An arginine on a surface loop, with a long, positively charged side chain, is the most distinctive residue of this binding site. It belongs to the target, a DUF5615 domain-containing protein from Terriglobia, and the binder is an 83-residue minibinder.

The target sequence is: MRARLLADADLRYGIVRGLRRREPTVDFQPSQRLIADGVEDPDVLALAAGLERVLVSHDFRTMPGHFYRFLEFRQSPGVILIPQMMPIGQAVEELQMAWACKEAEEFRNQITYLPL

The binder starts as: SRAEIIRQVLIALAIDLKWILRAGREDARRAEEGDDDDDLREAIEEFERELAEFMEDLQKFAEENGLDFDDALQFQLDYIASN

A model of the two together, with the target as the first chain:
Amino acid sequence: MRARLLADADLRYGIVRGLRRREPTVDFQPSQRLIADGVEDPDVLALAAGLERVLVSHDFRTMPGHFYRFLEFRQSPGVILIPQMMPIGQAVEELQMAWACKEAEEFRNQITYLPL
Amino acid sequence: SRAEIIRQVLIALAIDLKWILRAGREDARRAEEGDDDDDLREAIEEFERELAEFMEDLQKFAEENGLDFDDALQFQLDYIASN
């Protein structure tokens, strides 16, 4: 089973577009219609878990701490972290590889840092 | 444990810093090659902004967790050097 993905509000749009172009079957939910500005990390994690989607984010600074605290009380489909400063073409390639080569279950309850 | 969570957050921060520093080195290389356009100027400004924000966030994290800032920064640099 391929992971279903949710883009965090701050994820660069070129990553969502680039992956959809390379993998037309990917189920990648953009955040703009689901995540209001100012929504805190615990609420985003709860949303992703409720949707059964792996959260894709640039937030290396606060997301890991919130994620480990979230796991104390609830299971997560997982988080994929992509460095903000990674060139967009490389980010798409790395995300494509992770999505294609890992089953959805392999993301559960952990943070997957790109590059692999 | 709380200590292991702190270690994992410091590692995540180091991965972020590694890519910020890579961007800065690429900017310097482009400048040495004679690039002098708006795209390079924007990249340098982004690098400077991201580095400043990283230092603020590292300092805040250190304060919130009772860590010495210089030690936390050294962890970043040591992690990058080894990885």

All structures and outcomes here are computed rather than measured, with each effect judged by comparing predicted interfaces.

In the starting model, the binder's first helix runs across the target's Tyr68, Pro64, Tyr113 and Phe60, and its Trp19 rests against the target's Pro83, Met86, Pro87, Gln90 and Pro115. Both the first and second helices reach the target's Met85 and its arginine, Arg61. Every mutation below is in the binder, and each mutant is compared with the parent sequence, meaning the best design up to that point.

What happens with p.Ile5Trp, near the beginning of the first helix? Predicted binding is weaker, so the parent sequence stays. Ile5 lies against the target's Tyr68. Tryptophan keeps that contact, also touches the target's Gly65 and hydrogen-bonds to its backbone, while the binder's Glu53 picks up a salt bridge to the target's Arg61. These gains do not explain the result, and they show that added contacts need not make a better design.

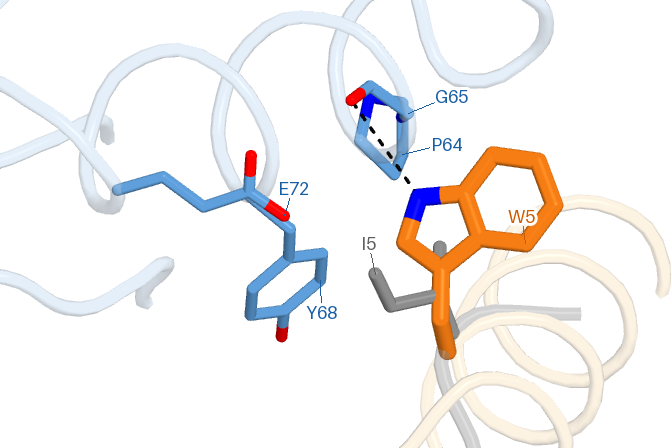
The p.Ile5Trp site, with the old side chain in gray, the new one in orange and the target's Pro64, Gly65, Tyr68 and Glu72 in blue. Here and below, any dashes link polar atoms that lie close in one sampled model; the text goes by what most predictions agree on, which may be fewer bonds.

How does p.Ala23Gly, much farther along the same helix, fare? It is predicted to be severely damaging and is dropped. The methyl group of Ala23 touches the target's Met85, whereas the glycine mutant cannot be placed on the target with confidence. Glycine removes that small nonpolar contact and also tends to destabilize helices. Either could matter, but without a reliable model the cause remains uncertain.

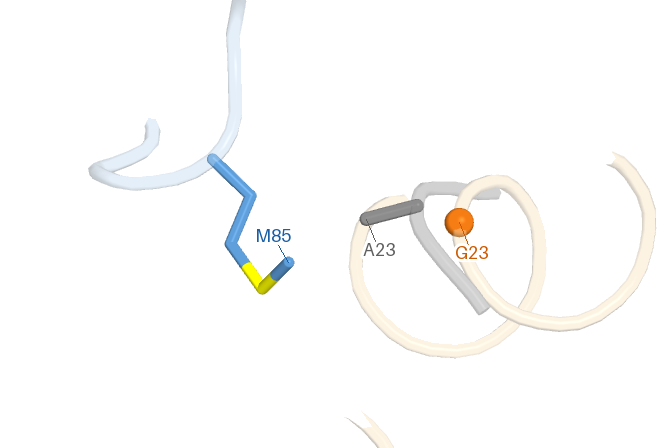
The p.Ala23Gly site beside the target's Met85.

What is the effect of p.Asp16Tyr, in the middle of the first helix? This mutation is expected to hurt badly, and aspartate remains. Asp16 sits against the target's Phe60 and forms a salt bridge with its Arg61. With tyrosine there, the prediction settles on no trustworthy binding arrangement. A plausible reading is that a bulky, neutral ring both forfeits the charge pairing and fits poorly in the available space.

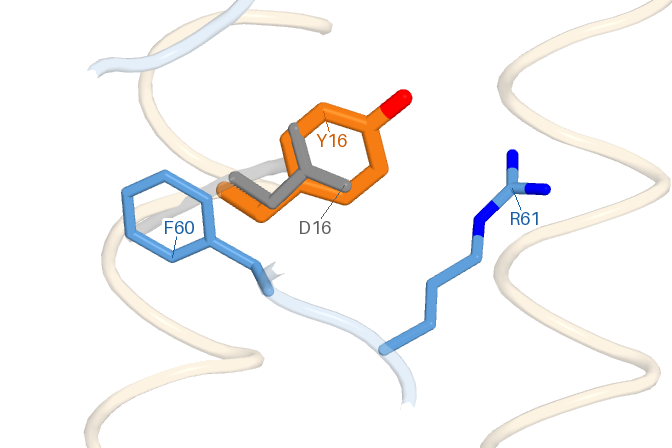
The p.Asp16Tyr site with the target's Phe60 and Arg61.

And p.Leu13Met, one helical turn earlier? It is predicted to be advantageous, and this mutant becomes the parent sequence. Leucine and methionine both lean on the target's Arg61, but in the mutant, Phe54 of the binder's second helix joins in. Arginine has a hydrocarbon stem and a flat charged head, both of which can lie against nonpolar groups. Unbranched, flexible methionine may let the binder close around them more snugly.

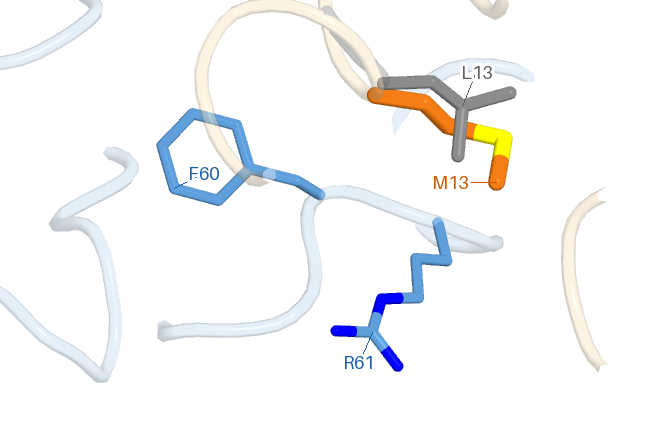
The p.Leu13Met site near the target's Phe60 and Arg61.

What does p.Glu53Ser do in the second helix? Predicted binding is stronger, so Ser53 is carried forward along with Met13. Glu53 only grazes the target's Arg61, while serine makes a hydrogen bond to it. Although glutamate has the complementary charge, it seems to make little use of it here. A short hydroxyl side chain in the right place probably serves better than a long, poorly engaged acid.

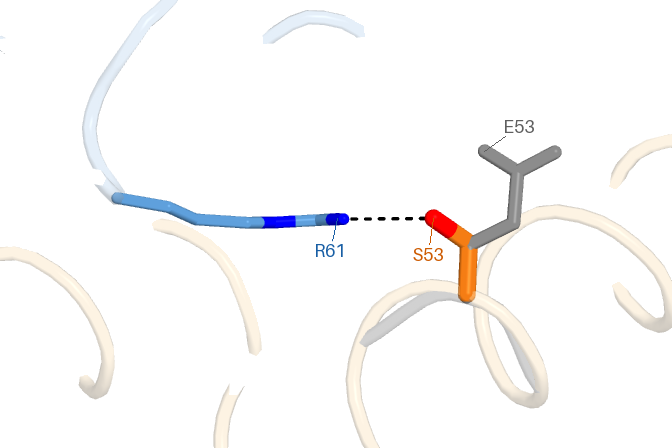
The p.Glu53Ser site next to the target's Arg61.

Does p.Leu51Tyr, also in the second helix, change anything? The mutation is predicted to be tolerated, with no clear gain, and Leu51 stays. Neither leucine nor tyrosine makes a consistent contact with the target. The larger, more polar ring presumably has little effect because it lies outside the interface.

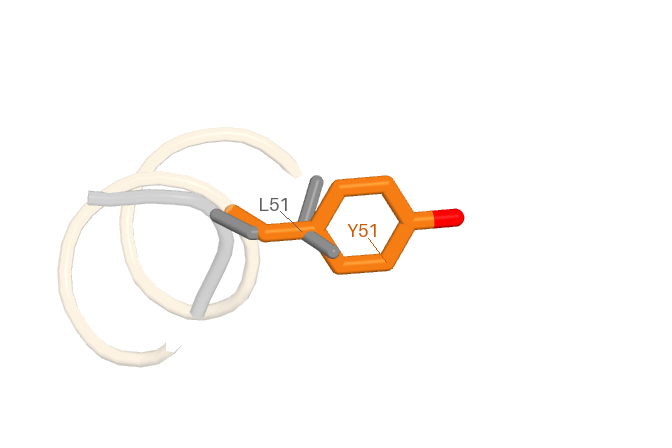
The p.Leu51Tyr site, with no target residue near enough to be shown.

What about p.Asp16Tyr now that the parent sequence carries Met13 and Ser53? Predicted binding is again much weaker, and the mutant is set aside. Aspartate contacts the target's Phe60 and pairs with its Arg61, but tyrosine once more leaves the complex without a dependable model. The same result in both backgrounds suggests that the nearby mutations cannot make up for the lost charge or the added bulk.

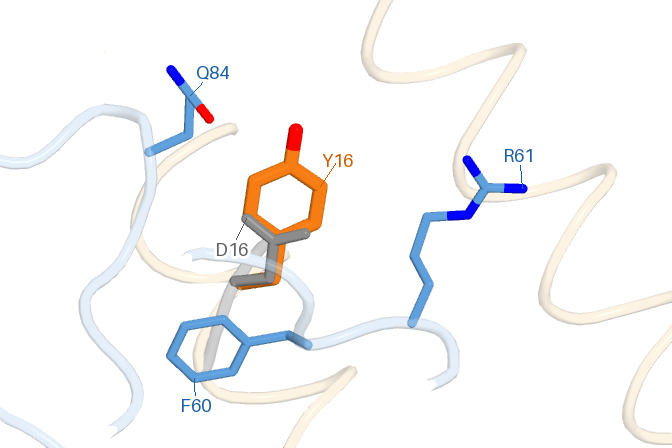
The p.Asp16Tyr site in the updated binder, with the target's Phe60, Arg61 and Gln84.

How does the second helix respond to p.Glu50Leu? The change is expected to hurt substantially and is not kept. Glu50 forms a salt bridge with the target's Arg61 and also rests against its Met85. Leucine preserves the Met85 contact, and the binder's Trp19 now touches that methionine too, but the salt bridge gives way to a backbone hydrogen bond with Arg61. Extra nonpolar contact and a neutral hydrogen bond apparently cannot replace the charge pair.

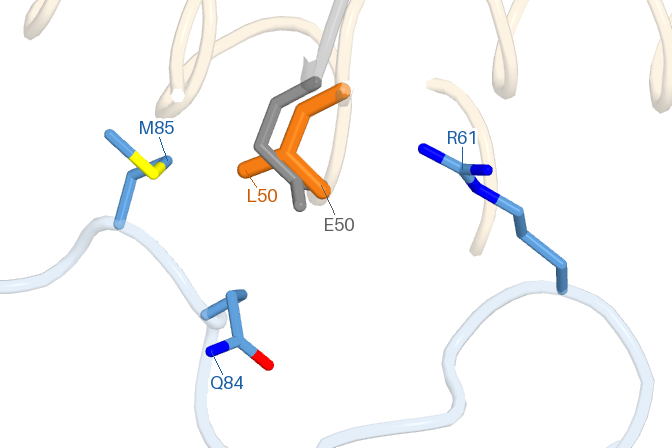
The p.Glu50Leu site among the target's Arg61, Gln84 and Met85.

What follows from p.Asp57Thr, two turns farther along? It is predicted to be highly damaging, leaving the parent sequence unchanged. Asp57 both lies against the target's Arg61 and forms a salt bridge with it. Threonine still touches the arginine but has no charge to offer, and the binder's Phe54 loses its own contact with Arg61. The aspartate may help hold the arginine where neighboring binder residues can meet it.

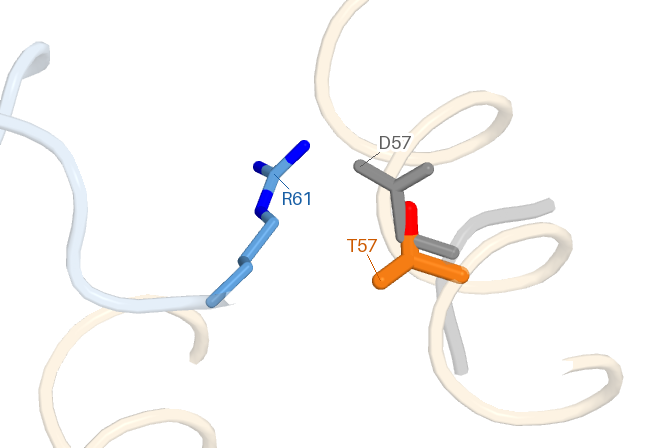
The p.Asp57Thr site facing the target's Arg61.

How does p.Asp57Gln compare with the parent sequence? Here too predicted binding is far weaker, and Asp57 is retained. Glutamine stays in contact with the target's Arg61 and even hydrogen-bonds to it, but a neutral amide cannot form the salt bridge that aspartate does. Threonine and glutamine differ in length and shape yet both fare badly, which points to the missing negative charge as the likely cause.

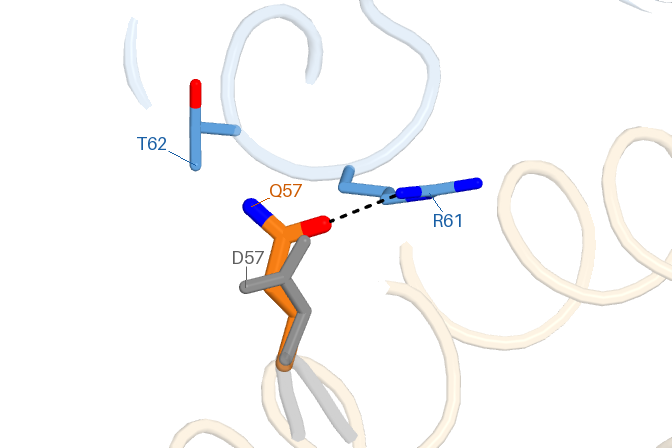
The p.Asp57Gln site with the target's Arg61 and Thr62.

What is the consequence of p.Glu46Gln, earlier in the second helix? Predicted binding is essentially unchanged, so the mutation is not adopted. Glu46 touches the target's Met85, and the similarly shaped glutamine does the same. Unlike the binder's Glu50 and Asp57, this acid has no salt bridge to the target, which probably explains why its charge is dispensable.

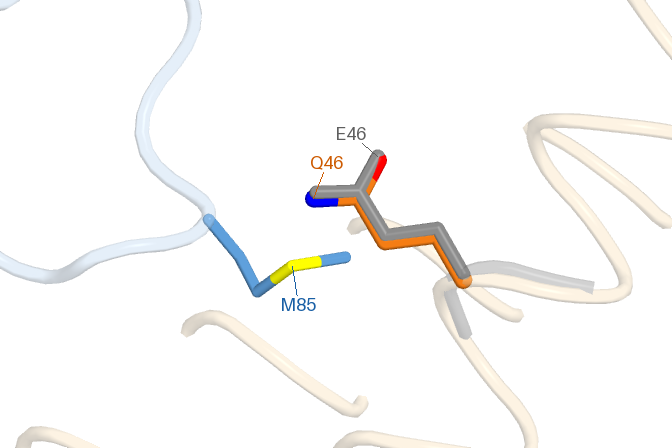
The p.Glu46Gln site beside the target's Met85.

Back in the first helix, what comes of p.Ile15Leu? It is predicted to be tolerated but no better, and Ile15 stays. Both isomers nestle against the target's Phe60 and Tyr113, although in the mutant the binder's Trp19 loses touch with the target's Pro87. This aromatic patch appears to accept a medium-sized aliphatic side chain with either pattern of branching.

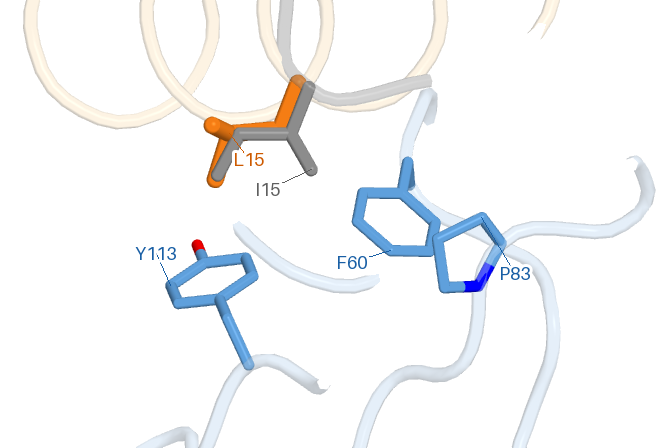
The p.Ile15Leu site with the target's Phe60, Pro83 and Tyr113.

What does p.Glu46Asp bring? It is expected neither to help nor to hurt appreciably, and the parent sequence stands. Aspartate is one methylene group shorter, so the glutamate's contact with the target's Met85 fades to a marginal one. Together with the glutamine mutant, this suggests that neither charge nor full reach matters much at position 46.

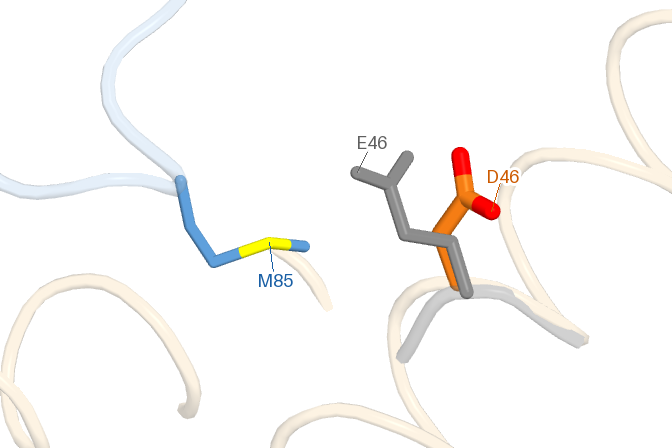
The p.Glu46Asp site near the target's Met85.

Where does p.Ala12Val, in the first helix, lead? The mutation is predicted to be very damaging and is discarded. Ala12 fits against the target's Pro64 and Tyr113. Valine keeps those contacts and reaches the target's Phe60 as well, so no lost contact accounts for the result. Its extra methyl groups may crowd a spot where the helix approaches the target closely, and its branched shape is also less suited to a helix than alanine's.

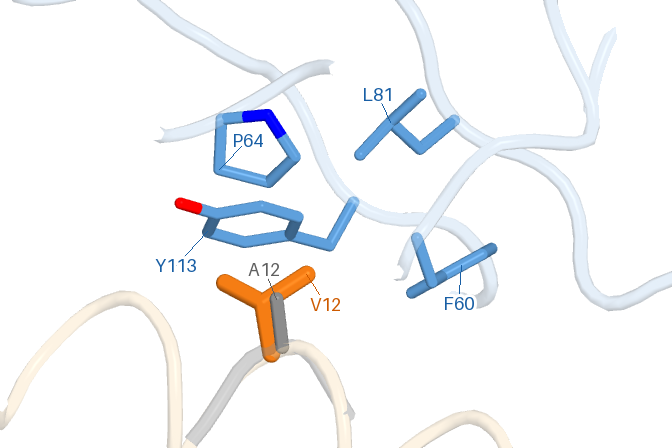
The p.Ala12Val site among the target's Phe60, Pro64, Leu81 and Tyr113.

How does p.Ser53Gln turn out? Predicted binding falls sharply, so serine is kept. The hydrogen bond from Ser53 to the target's Arg61 disappears, and glutamine hardly meets the arginine at all. Over on the first helix, the binder's Val9 also loses contact with the target's Pro64. Glutamine thus resembles the original glutamate: whether charged or neutral, a side chain of this length seems badly placed to engage Arg61 from position 53.

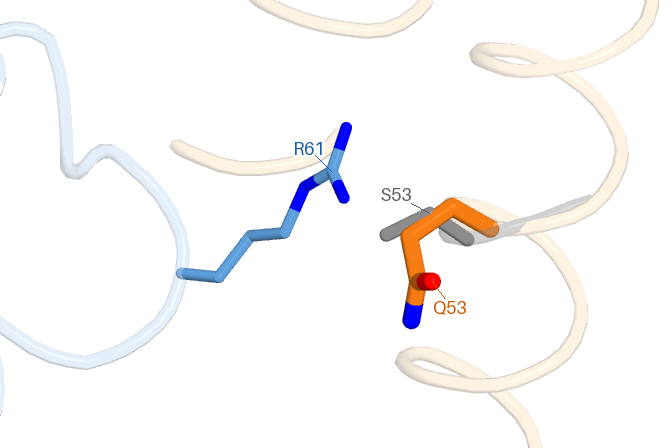
The p.Ser53Gln site next to the target's Arg61.

What is the outcome of p.Asp16Glu? It is expected to help, and the mutant becomes the new parent sequence. Like aspartate, glutamate rests against the target's Phe60 and forms a salt bridge with its Arg61, so the contacts alone do not explain the gain. The longer side chain may reach the arginine with better geometry, and glutamate generally favors helices more than aspartate does. Unlike tyrosine, it adds length while remaining slender and negatively charged.

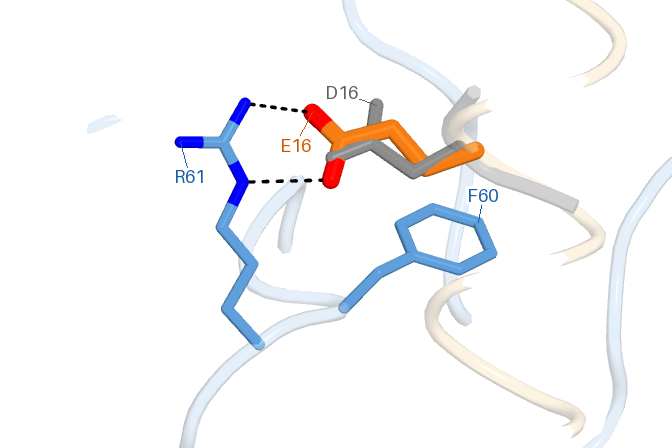
The p.Asp16Glu site with the target's Phe60 and Arg61.

What difference does p.Arg22Lys make in the first helix? The swap is predicted to be neutral, and Arg22 remains. Neither side chain keeps up any contact with the target. Exchanging one long, positive residue for another away from the interface presumably leaves the target facing much the same surface.

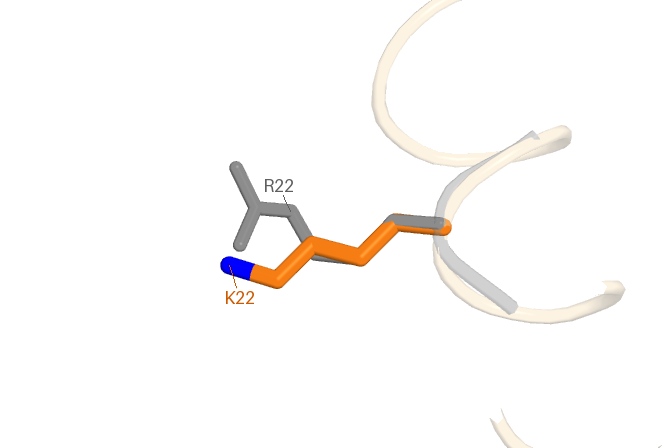
The p.Arg22Lys site, with no target residue close enough to appear.

The best design overall is p.Leu13Met + p.Asp16Glu + p.Glu53Ser. Its predicted binding is much stronger than that of the starting design, and its interface is modelled with confidence.

Its sequence is: SRAEIIRQVLIAMAIELKWILRAGREDARRAEEGDDDDDLREAIEEFERELASFMEDLQKFAEENGLDFDDALQFQLDYIASN

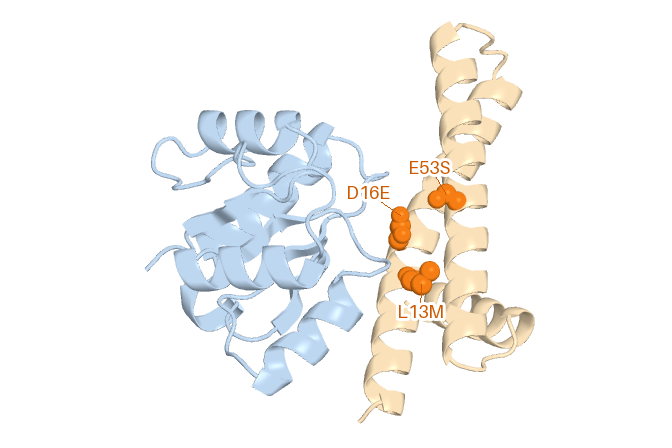
The whole final complex, with the target in pale blue, the binder in pale orange and the side chains changed by p.Leu13Met + p.Asp16Glu + p.Glu53Ser as orange spheres.

What, then, does this target want from a binder? Above all, the predictions favor a close-fitting, acidic pocket for the target's Arg61. On the binder, that means salt bridges from Glu16, Glu50 and Asp57, a hydrogen bond from the small Ser53, and nonpolar support from Met13 and Phe54. Every neutral replacement tried at positions 16, 50 and 57 is predicted to be very costly, while the longer glutamate and glutamine are disfavored at position 53.

Along the first helix, the predictions favor a small alanine at position 12, against the target's Pro64 and Tyr113, and isoleucine or leucine at position 15, against its Phe60 and Tyr113. The binder's Ile5 and Gln8 cover the target's Tyr68, Val9 meets its Pro64, and Trp19 spans the patch around its Pro83 and Pro115, though Gln8, Val9 and Trp19 are untested by mutation. Binder positions 22, 46 and 51 accept the substitutions tried. The models argue against tryptophan at 5, valine at 12 and glycine at 23, and most consistently against giving up a salt bridge to the target's Arg61.